# Binding the FAD-binding domain of an Oceanobacillus flavohemoprotein

A glutamine on a β-strand is the most distinctive residue of this site, offering both its side chain and its backbone for hydrogen bonding. It belongs to the target, the FR-type FAD-binding domain of the flavohemoprotein from Oceanobacillus iheyensis. All structures and binding outcomes here are computed predictions, not measurements.

Target sequence: TGFRDFKVIKKVKESKEITSFYLKPDDNLPITTFIPGQYITIKAQIESEAYVHLRQYSLSTAPGKDYYRISVKREASNQPIGVVSNYLHTSVEVGSVLPISAPAGDFILD

Starting minibinder, 94 residues: LDFDSGLVTFRIALSKLPDPDRVRREVERLIERARRNPAFGAAGLQENEDPDGRPVMTVMLLRPDASGADEARARRDFRRAVERFRRALLRILR

Modelled complex:
Amino acid sequence: TGFRDFKVIKKVKESKEITSFYLKPDDNLPITTFIPGQYITIKAQIESEAYVHLRQYSLSTAPGKDYYRISVKREASNQPIGVVSNYLHTSVEVGSVLPISAPAGDFILD
Amino acid sequence: LDFDSGLVTFRIALSKLPDPDRVRREVERLIERARRNPAFGAAGLQENEDPDGRPVMTVMLLRPDASGADEARARRDFRRAVERFRRALLRILR
Repeated sequence: TGFRDFKVIKKVKESKEITSFYLKPDDNLPITTFIPGQYITIKAQIESEAYVHLRQYSLSTAPGKDYYRISVKREASNQPIGVVSNYLHTSVEVGSVLPISAPAGDFILD
Repeated sequence: LDFDSGLVTFRIALSKLPDPDRVRREVERLIERARRNPAFGAAGLQENEDPDGRPVMTVMLLRPDASGADEARARRDFRRAVERFRRALLRILR
């Protein structure tokens, strides 16, 4: 599988619109290292949604830590593109477990 | 493409396209079809910005969970479906 369960170890409101989530693997094994500009993918099964949602977020810490950090901008709740971001802001707290892929990709543009 | 991980990602630089709104609509329809295809466990679409602030559309295709004999079939079906998806995507981009 390409996803590991990560526990939210810290949730920090950075501004009115942005909250950072600190994520450690729930299996206590080391994280996969990354390069600046890479993304992780969150697999979100949200109770009110017919489909599993996938959302990528850029890693917002320097490499070399034993956790990942993402910084999530809250989208307006009345817009469909904000389903995962609103879920993270409203329903995901310290102790929550999220399936997360290893860091992948850079901006490869044709 | 990395089929072994079970997650395939395509990134589209919308700023390089003459009609990015058409591409958005067509890719959205392609993703809606992919969500109904049993070869995929999930299909996702998002729009974000590259480091220079230019719009990028990201497509994500996930292989369904499977074990034992079903795993080999899931991997083959996923690969074929991703290849078909990629071809459809390239037609949209032209």

The binder presents a three-stranded sheet to that glutamine, Gln56, and its neighbours. Each trial makes several swaps in the reference, meaning the best design so far. Residues belong to the binder unless marked as the target's.

## 1. R36L and Q46N

Arg36 on helix 1 grazes target Tyr51. Gln46 on strand 2 lies against target Arg55 and Gln56, hydrogen-bonding to the latter's backbone. The variant is inferior by the score and is dropped. It has no reliable pose, but asparagine may be too short to make the same bond.

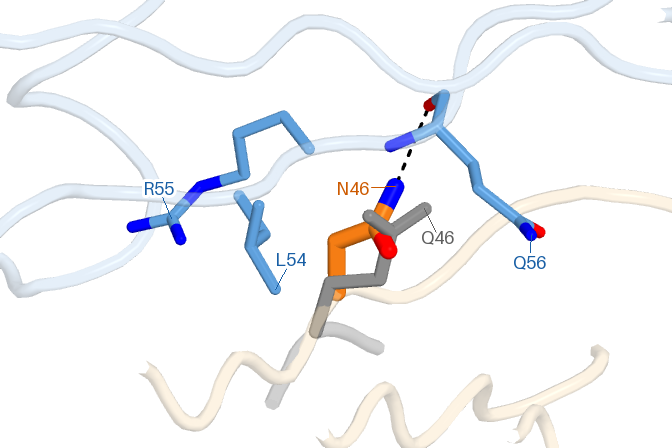
Q46N beside target Leu54, Arg55 and Gln56, with the old side chain gray, the new one orange and target residues blue. The close-ups each come from a single predicted structure, whose polar contacts are dashed; a bond that most other predictions lack is treated as absent in the text.

## 2. Q46D and D50Y

Gln46, the partner of target Arg55 and Gln56, becomes an acid, while Asp50, which has no lasting contact, becomes aromatic. The pair is predicted to be damaging and is discarded. Asp46 forms a salt bridge with target Arg55 but loses the backbone hydrogen bond, and Tyr50 only brushes target Ile108. The charge pair may be a poor substitute for that bond.

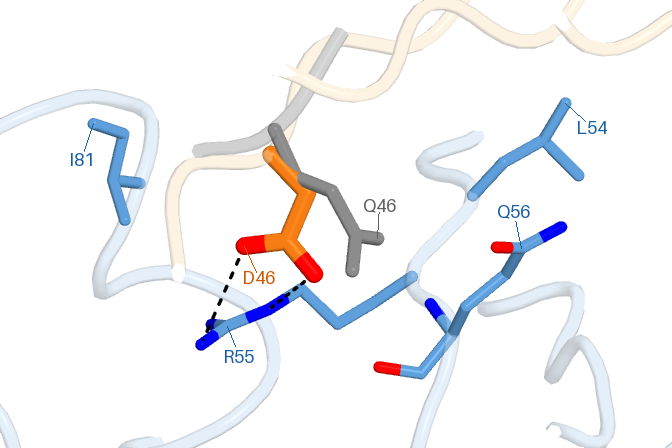
Q46D with target Leu54, Arg55, Gln56 and Ile81.

## 3. A13R, G44D and L90E

Ala13 on strand 1 just reaches target Leu109, Gly44 on strand 2 skims target Leu54, and Leu90 on helix 2 has no regular partner. Superior by the score, this design becomes the reference.

Arg13 rests on target Ile108, while Glu90 stays unengaged. Asp44 lies against target Leu54, hydrogen-bonds to its backbone and forms a salt bridge with target Arg55. Adding an acid while retaining Gln46 plausibly explains the gain, although no swap is tested alone.

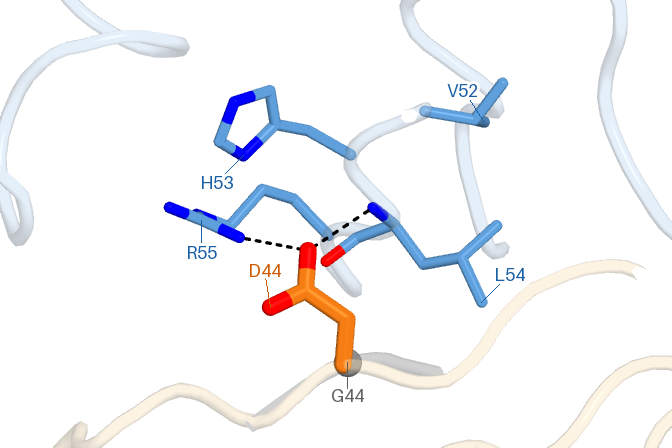
G44D with target Val52, His53, Leu54 and Arg55.

## 4. F10M, R13Y and R35Q

On strand 1, Phe10 contacts target Phe107 and Leu109, and Arg13 contacts target Ile108. Arg35 on helix 1 leans on target Tyr51 and hydrogen-bonds to it. The swaps are predicted to be tolerated, without gain, so the reference stands.

Met10 keeps only target Leu109, Tyr13 still meets target Ile108, and Gln35 touches target Tyr51 without the bond. Arg11 also loses its packing against target Ile108. The lost contacts appear dispensable in this combination.

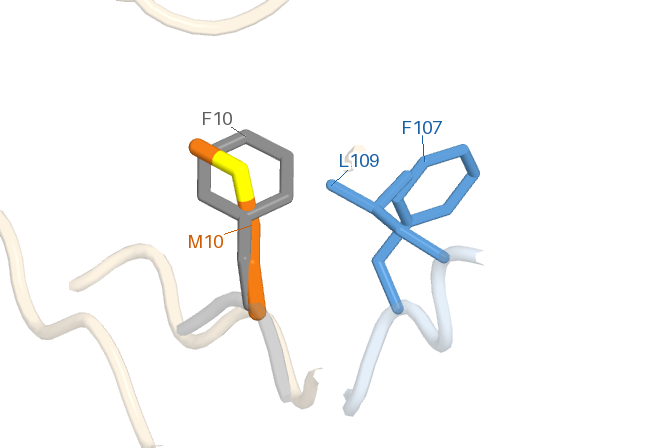
F10M with target Phe107 and Leu109.

## 5. R13D, D44S and Q46I

Arg13 sits on target Ile108, while Asp44 and Gln46 engage the target strand from Leu54 to Gln56. By the score the result is far inferior, and it is set aside. No dependable pose emerges. Serine lacks the charge and isoleucine the hydrogen-bonding side chain, so strand 2 probably loses its polar anchoring.

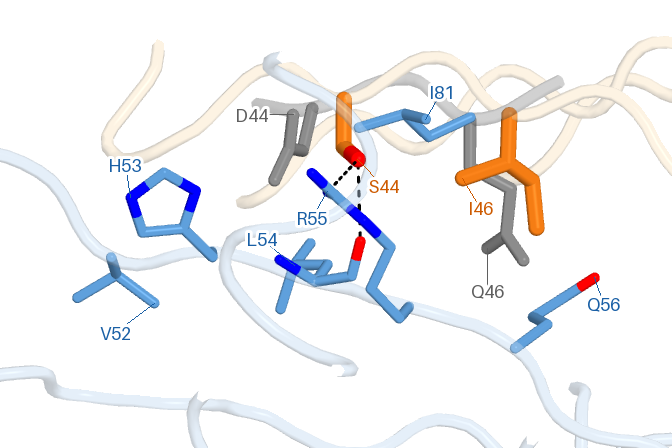
D44S and Q46I with target Val52, His53, Leu54, Arg55, Gln56 and Ile81.

## 6. F10L and Q46W

Phe10 covers target Phe107 and Leu109, and Gln46 bonds to the backbone of target Gln56. These swaps are predicted to be severely damaging and are not kept. The binder cannot be placed with confidence. A bulky indole may not fit where the slender glutamine lies, though Leu10 could contribute.

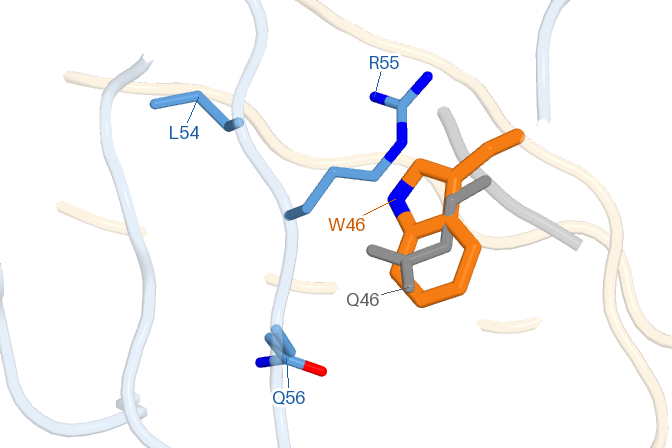
Q46W with target Leu54, Arg55 and Gln56.

## 7. K16R, A42F and L89V

Ala42 on strand 2 nestles against target Val52 and Leu54. Loop residue Lys16 lightly touches target Asp110, as Leu89 on helix 2 does target Leu109. The variant proves far inferior by the score, leaving the reference unchanged. Its pose is uncertain, but crowding by a phenyl ring in place of a methyl group is a reasonable suspicion.

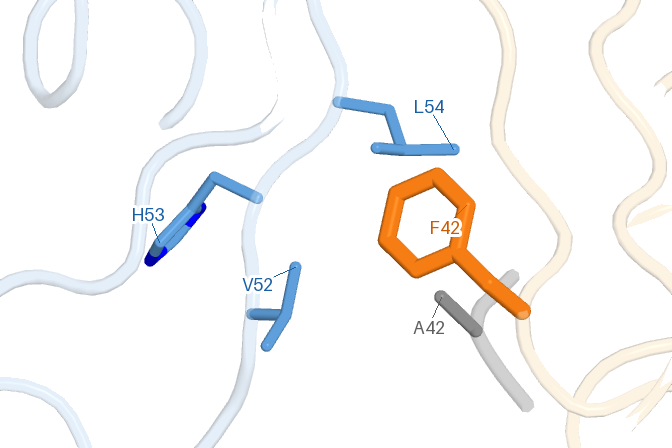
A42F with target Val52, His53 and Leu54.

## 8. L45D, L62E and R86K

Leu62 on strand 3 contacts target Phe3 and Leu54. Leu45 on strand 2 grazes target Arg55, and Arg86 on helix 2 has no consistent contact. The combination is predicted to be advantageous and is carried forward.

Glu62 retains target Phe3 and exchanges target Leu54 for a salt bridge with target Lys43, while Asp45 and Lys86 add no contacts. Elsewhere, Thr9 gains a backbone bond to target Phe107, and Ile12 meets target Leu109. Glutamate probably suits this spot because its methylenes can pack while its tip pairs with the lysine.

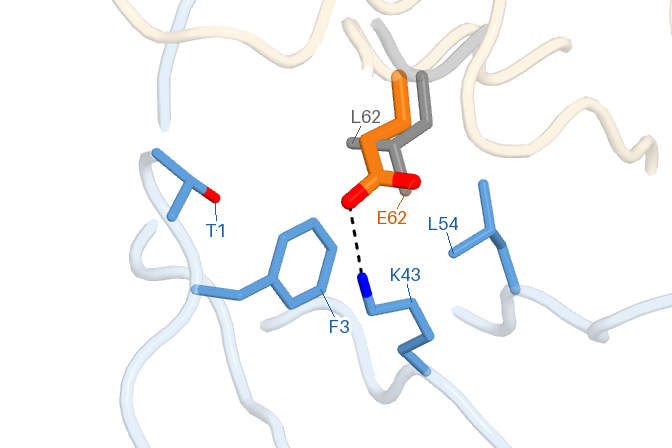
L62E with target Thr1, Phe3, Lys43 and Leu54.

## 9. L7R, R11K and E62K

Leu7 on strand 1 lies on target Phe3 and Thr41, and Glu62 pairs with target Lys43. Arg11 touches target Tyr39, hydrogen-bonds to target Gln56, forms a salt bridge with target Asp106 and pairs its backbone with target Phe107 and Leu109.

Predicted to be highly damaging, the set is rejected. No trustworthy pose results. Added positive charge near target Lys43 may be repulsive, and lysine may not reproduce arginine's network.

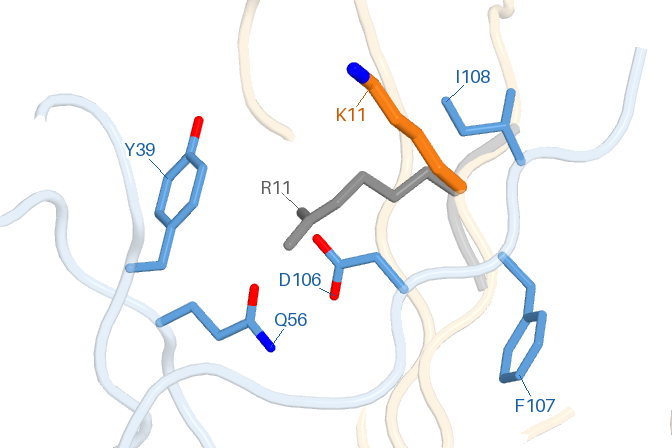
R11K, laid onto the reference pose, with target Tyr39, Gln56, Asp106, Phe107 and Ile108.

## 10. T9V, D44Y and E49Y

Thr9 on strand 1 hydrogen-bonds to target Gln56 and Phe107 and touches target Asp106. On strand 2, Asp44 holds target Leu54 and Arg55, while Glu49 skims target Tyr39. This design is far inferior by the score and goes no further. Its placement is unresolved, but exchanging the compact acid at position 44 for a large neutral ring is a likely cost.

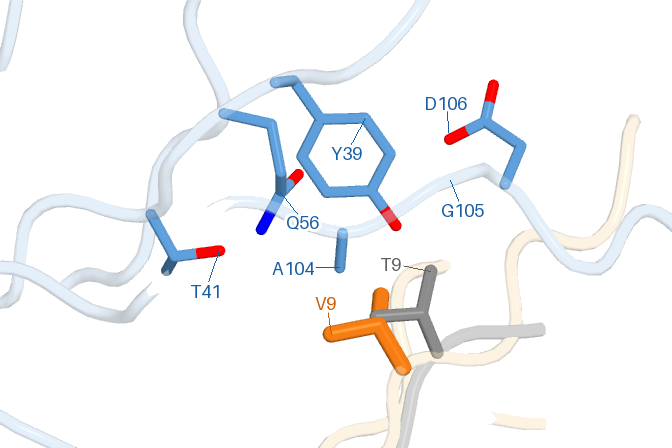
T9V with target Tyr39, Thr41, Gln56, Ala104, Gly105 and Asp106.

## 11. R36E and N48M

Arg36 has no persistent contact in this reference, and Asn48 on strand 2 only brushes target Tyr39. The pair is superior by the score and defines the new reference. Met48 settles against target Tyr39 and Gln56, whereas Glu36 hardly reaches target Tyr51. Methionine's flexible, sulfur-containing chain suits aromatic surfaces, making it the likelier contributor.

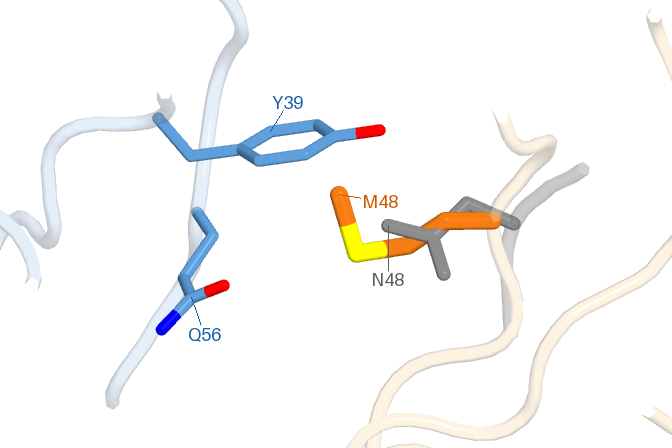
N48M with target Tyr39 and Gln56.

## 12. S5L, I12Y and Q46D

Loop residue Ser5 shares a backbone hydrogen bond with target Gly2, Ile12 contacts target Leu109, and Gln46 bonds to target Gln56. The changes are predicted to be damaging, and the reference stays.

Leu5 and Tyr12 both disengage, and Asp46 again trades the hydrogen bond for a salt bridge with target Arg55. Thr58 gains a bond to target Gln56, but Thr9 loses its backbone bond to target Phe107, and Arg13 its salt bridge with target Asp110. This suggests a loosening along strand 1.

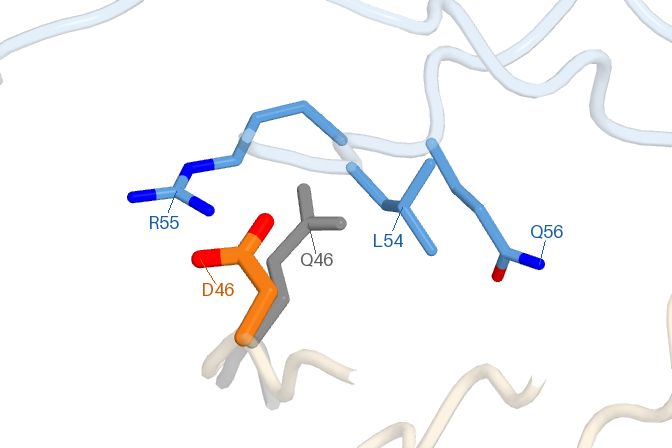
Q46D with target Leu54, Arg55 and Gln56.

## 13. R13N and M48A

Arg13 pairs with target Asp110, and Met48 covers target Tyr39 and Gln56. Shortening both gives a design that is inferior by the score and is not retained. Asn13 merely grazes target Leu109, and Ala48 falls out of contact. The lost charge pair, the lost packing or both could be responsible.

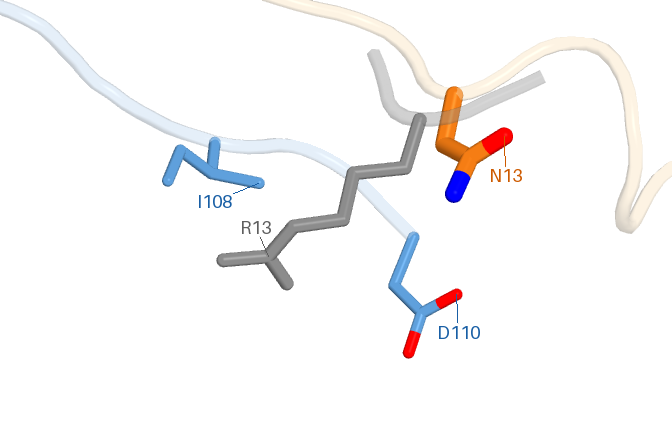
R13N with target Ile108 and Asp110.

## 14. T9I, R63Q and K86R

Thr9 hydrogen-bonds to target Gln56, touches target Asp106 and pairs its backbone with target Gly105 and Phe107. Loop residue Arg63 skims target Thr1, and Lys86 now rests on target Phe107. The variant is about level by the score and is not adopted.

Ile9 keeps the contact with target Asp106 and the bond to target Phe107, while Gln63 and Arg86 behave like their predecessors. The threonine hydroxyl thus seems optional, which points away from T9V as the main problem in trial 10.

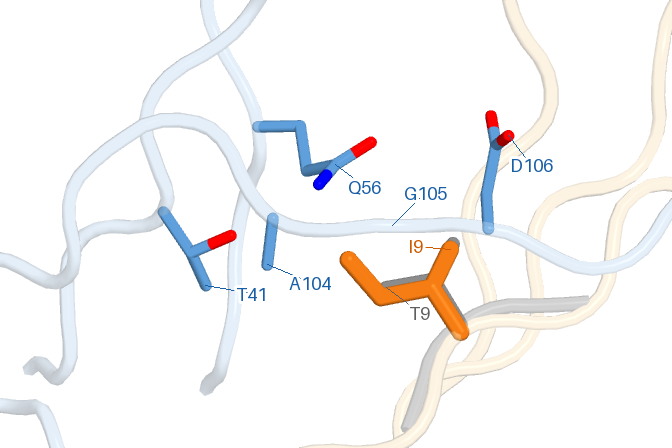
T9I with target Thr41, Gln56, Ala104, Gly105 and Asp106.

## 15. D45H, E47D and M57L

Asp45 lightly touches target Arg55, while Glu47 on strand 2 and Met57 on strand 3 have no stable target partners. All three swaps together are predicted to be tolerated, and the reference remains. Their contacts do not change, although Arg13 gains packing on target Ile108. These side chains probably contribute little to recognition.

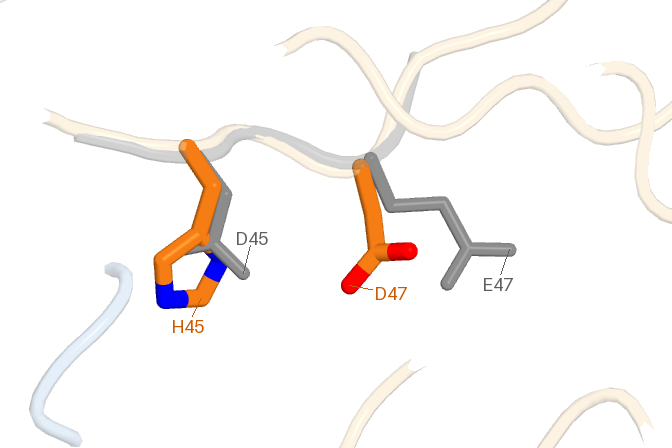
D45H and E47D, with no target residue near enough to draw.

## 16. R11K and D44A

Arg11 links target Tyr39, Gln56 and Asp106, and Asp44 bonds to target Leu54 and Arg55. The pair is predicted to be damaging and is left behind.

Lys11 preserves the backbone pairing and the bond to target Gln56, but loses target Tyr39 and the salt bridge with target Asp106. Ala44 retains only packing on target Leu54. Thr9 also loses its bond to target Gln56, and Glu62 its packing on target Lys43. A thinner polar network probably accounts for the decline.

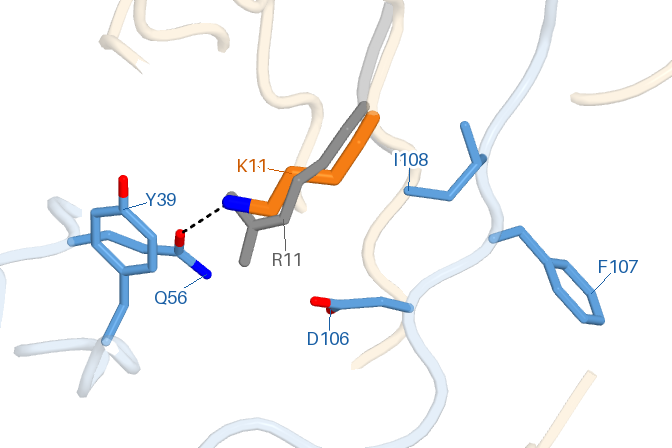
R11K with target Tyr39, Gln56, Asp106, Phe107 and Ile108.

## The resulting design

The best design is the reference from trial 11, carrying A13R, R36E, G44D, L45D, N48M, L62E, R86K and L90E. It is far superior to the start by the score, and its interface is predicted with confidence.

Final sequence: LDFDSGLVTFRIRLSKLPDPDRVRREVERLIERARENPAFGAADDQEMEDPDGRPVMTVMLERPDASGADEARARRDFRRAVERFKRALERILR

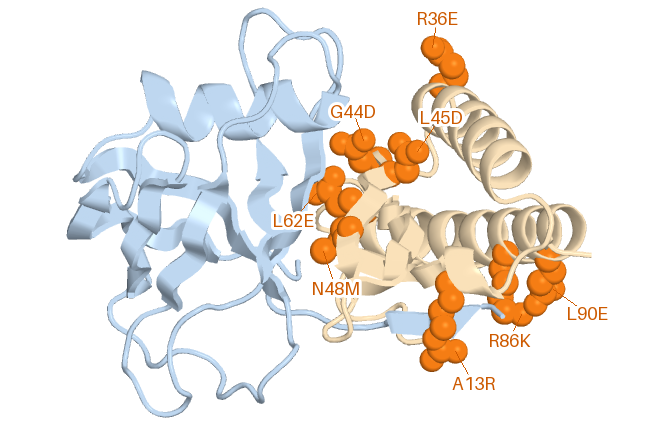
The final complex, with the target pale blue, the binder pale orange and side chains that differ from the start as orange spheres.

## What this target wants from a binder

The predictions favor a sheet that combines backbone pairing with well-placed polar side chains. Because swaps always come in groups, each positional preference is an inference.

Strand 1 pairs with the target backbone at Gly105, Phe107 and Leu109, and arginine at position 11 ties together target Tyr39, Gln56 and Asp106. Nonpolar residues at positions 10, 12, 89 and 93 surround target Leu109. Strand 2 does best with a small residue at 42, aspartate at 44 for target Arg55, glutamine at 46 for the backbone of target Gln56, and methionine at 48 for target Tyr39. On strand 3, glutamate at 62 complements target Lys43.

There appears to be room for isoleucine at 9, methionine at 10, tyrosine at 13 and variation at 45, 47 and 57. The predictions disfavor aromatic bulk at 42 or 44, positive charge at 7 and 62, lysine at 11, and trimming 13 and 48 together. Most consistently, they disfavor replacing Asp44 or Gln46, since every variant that does so is inferior by the score.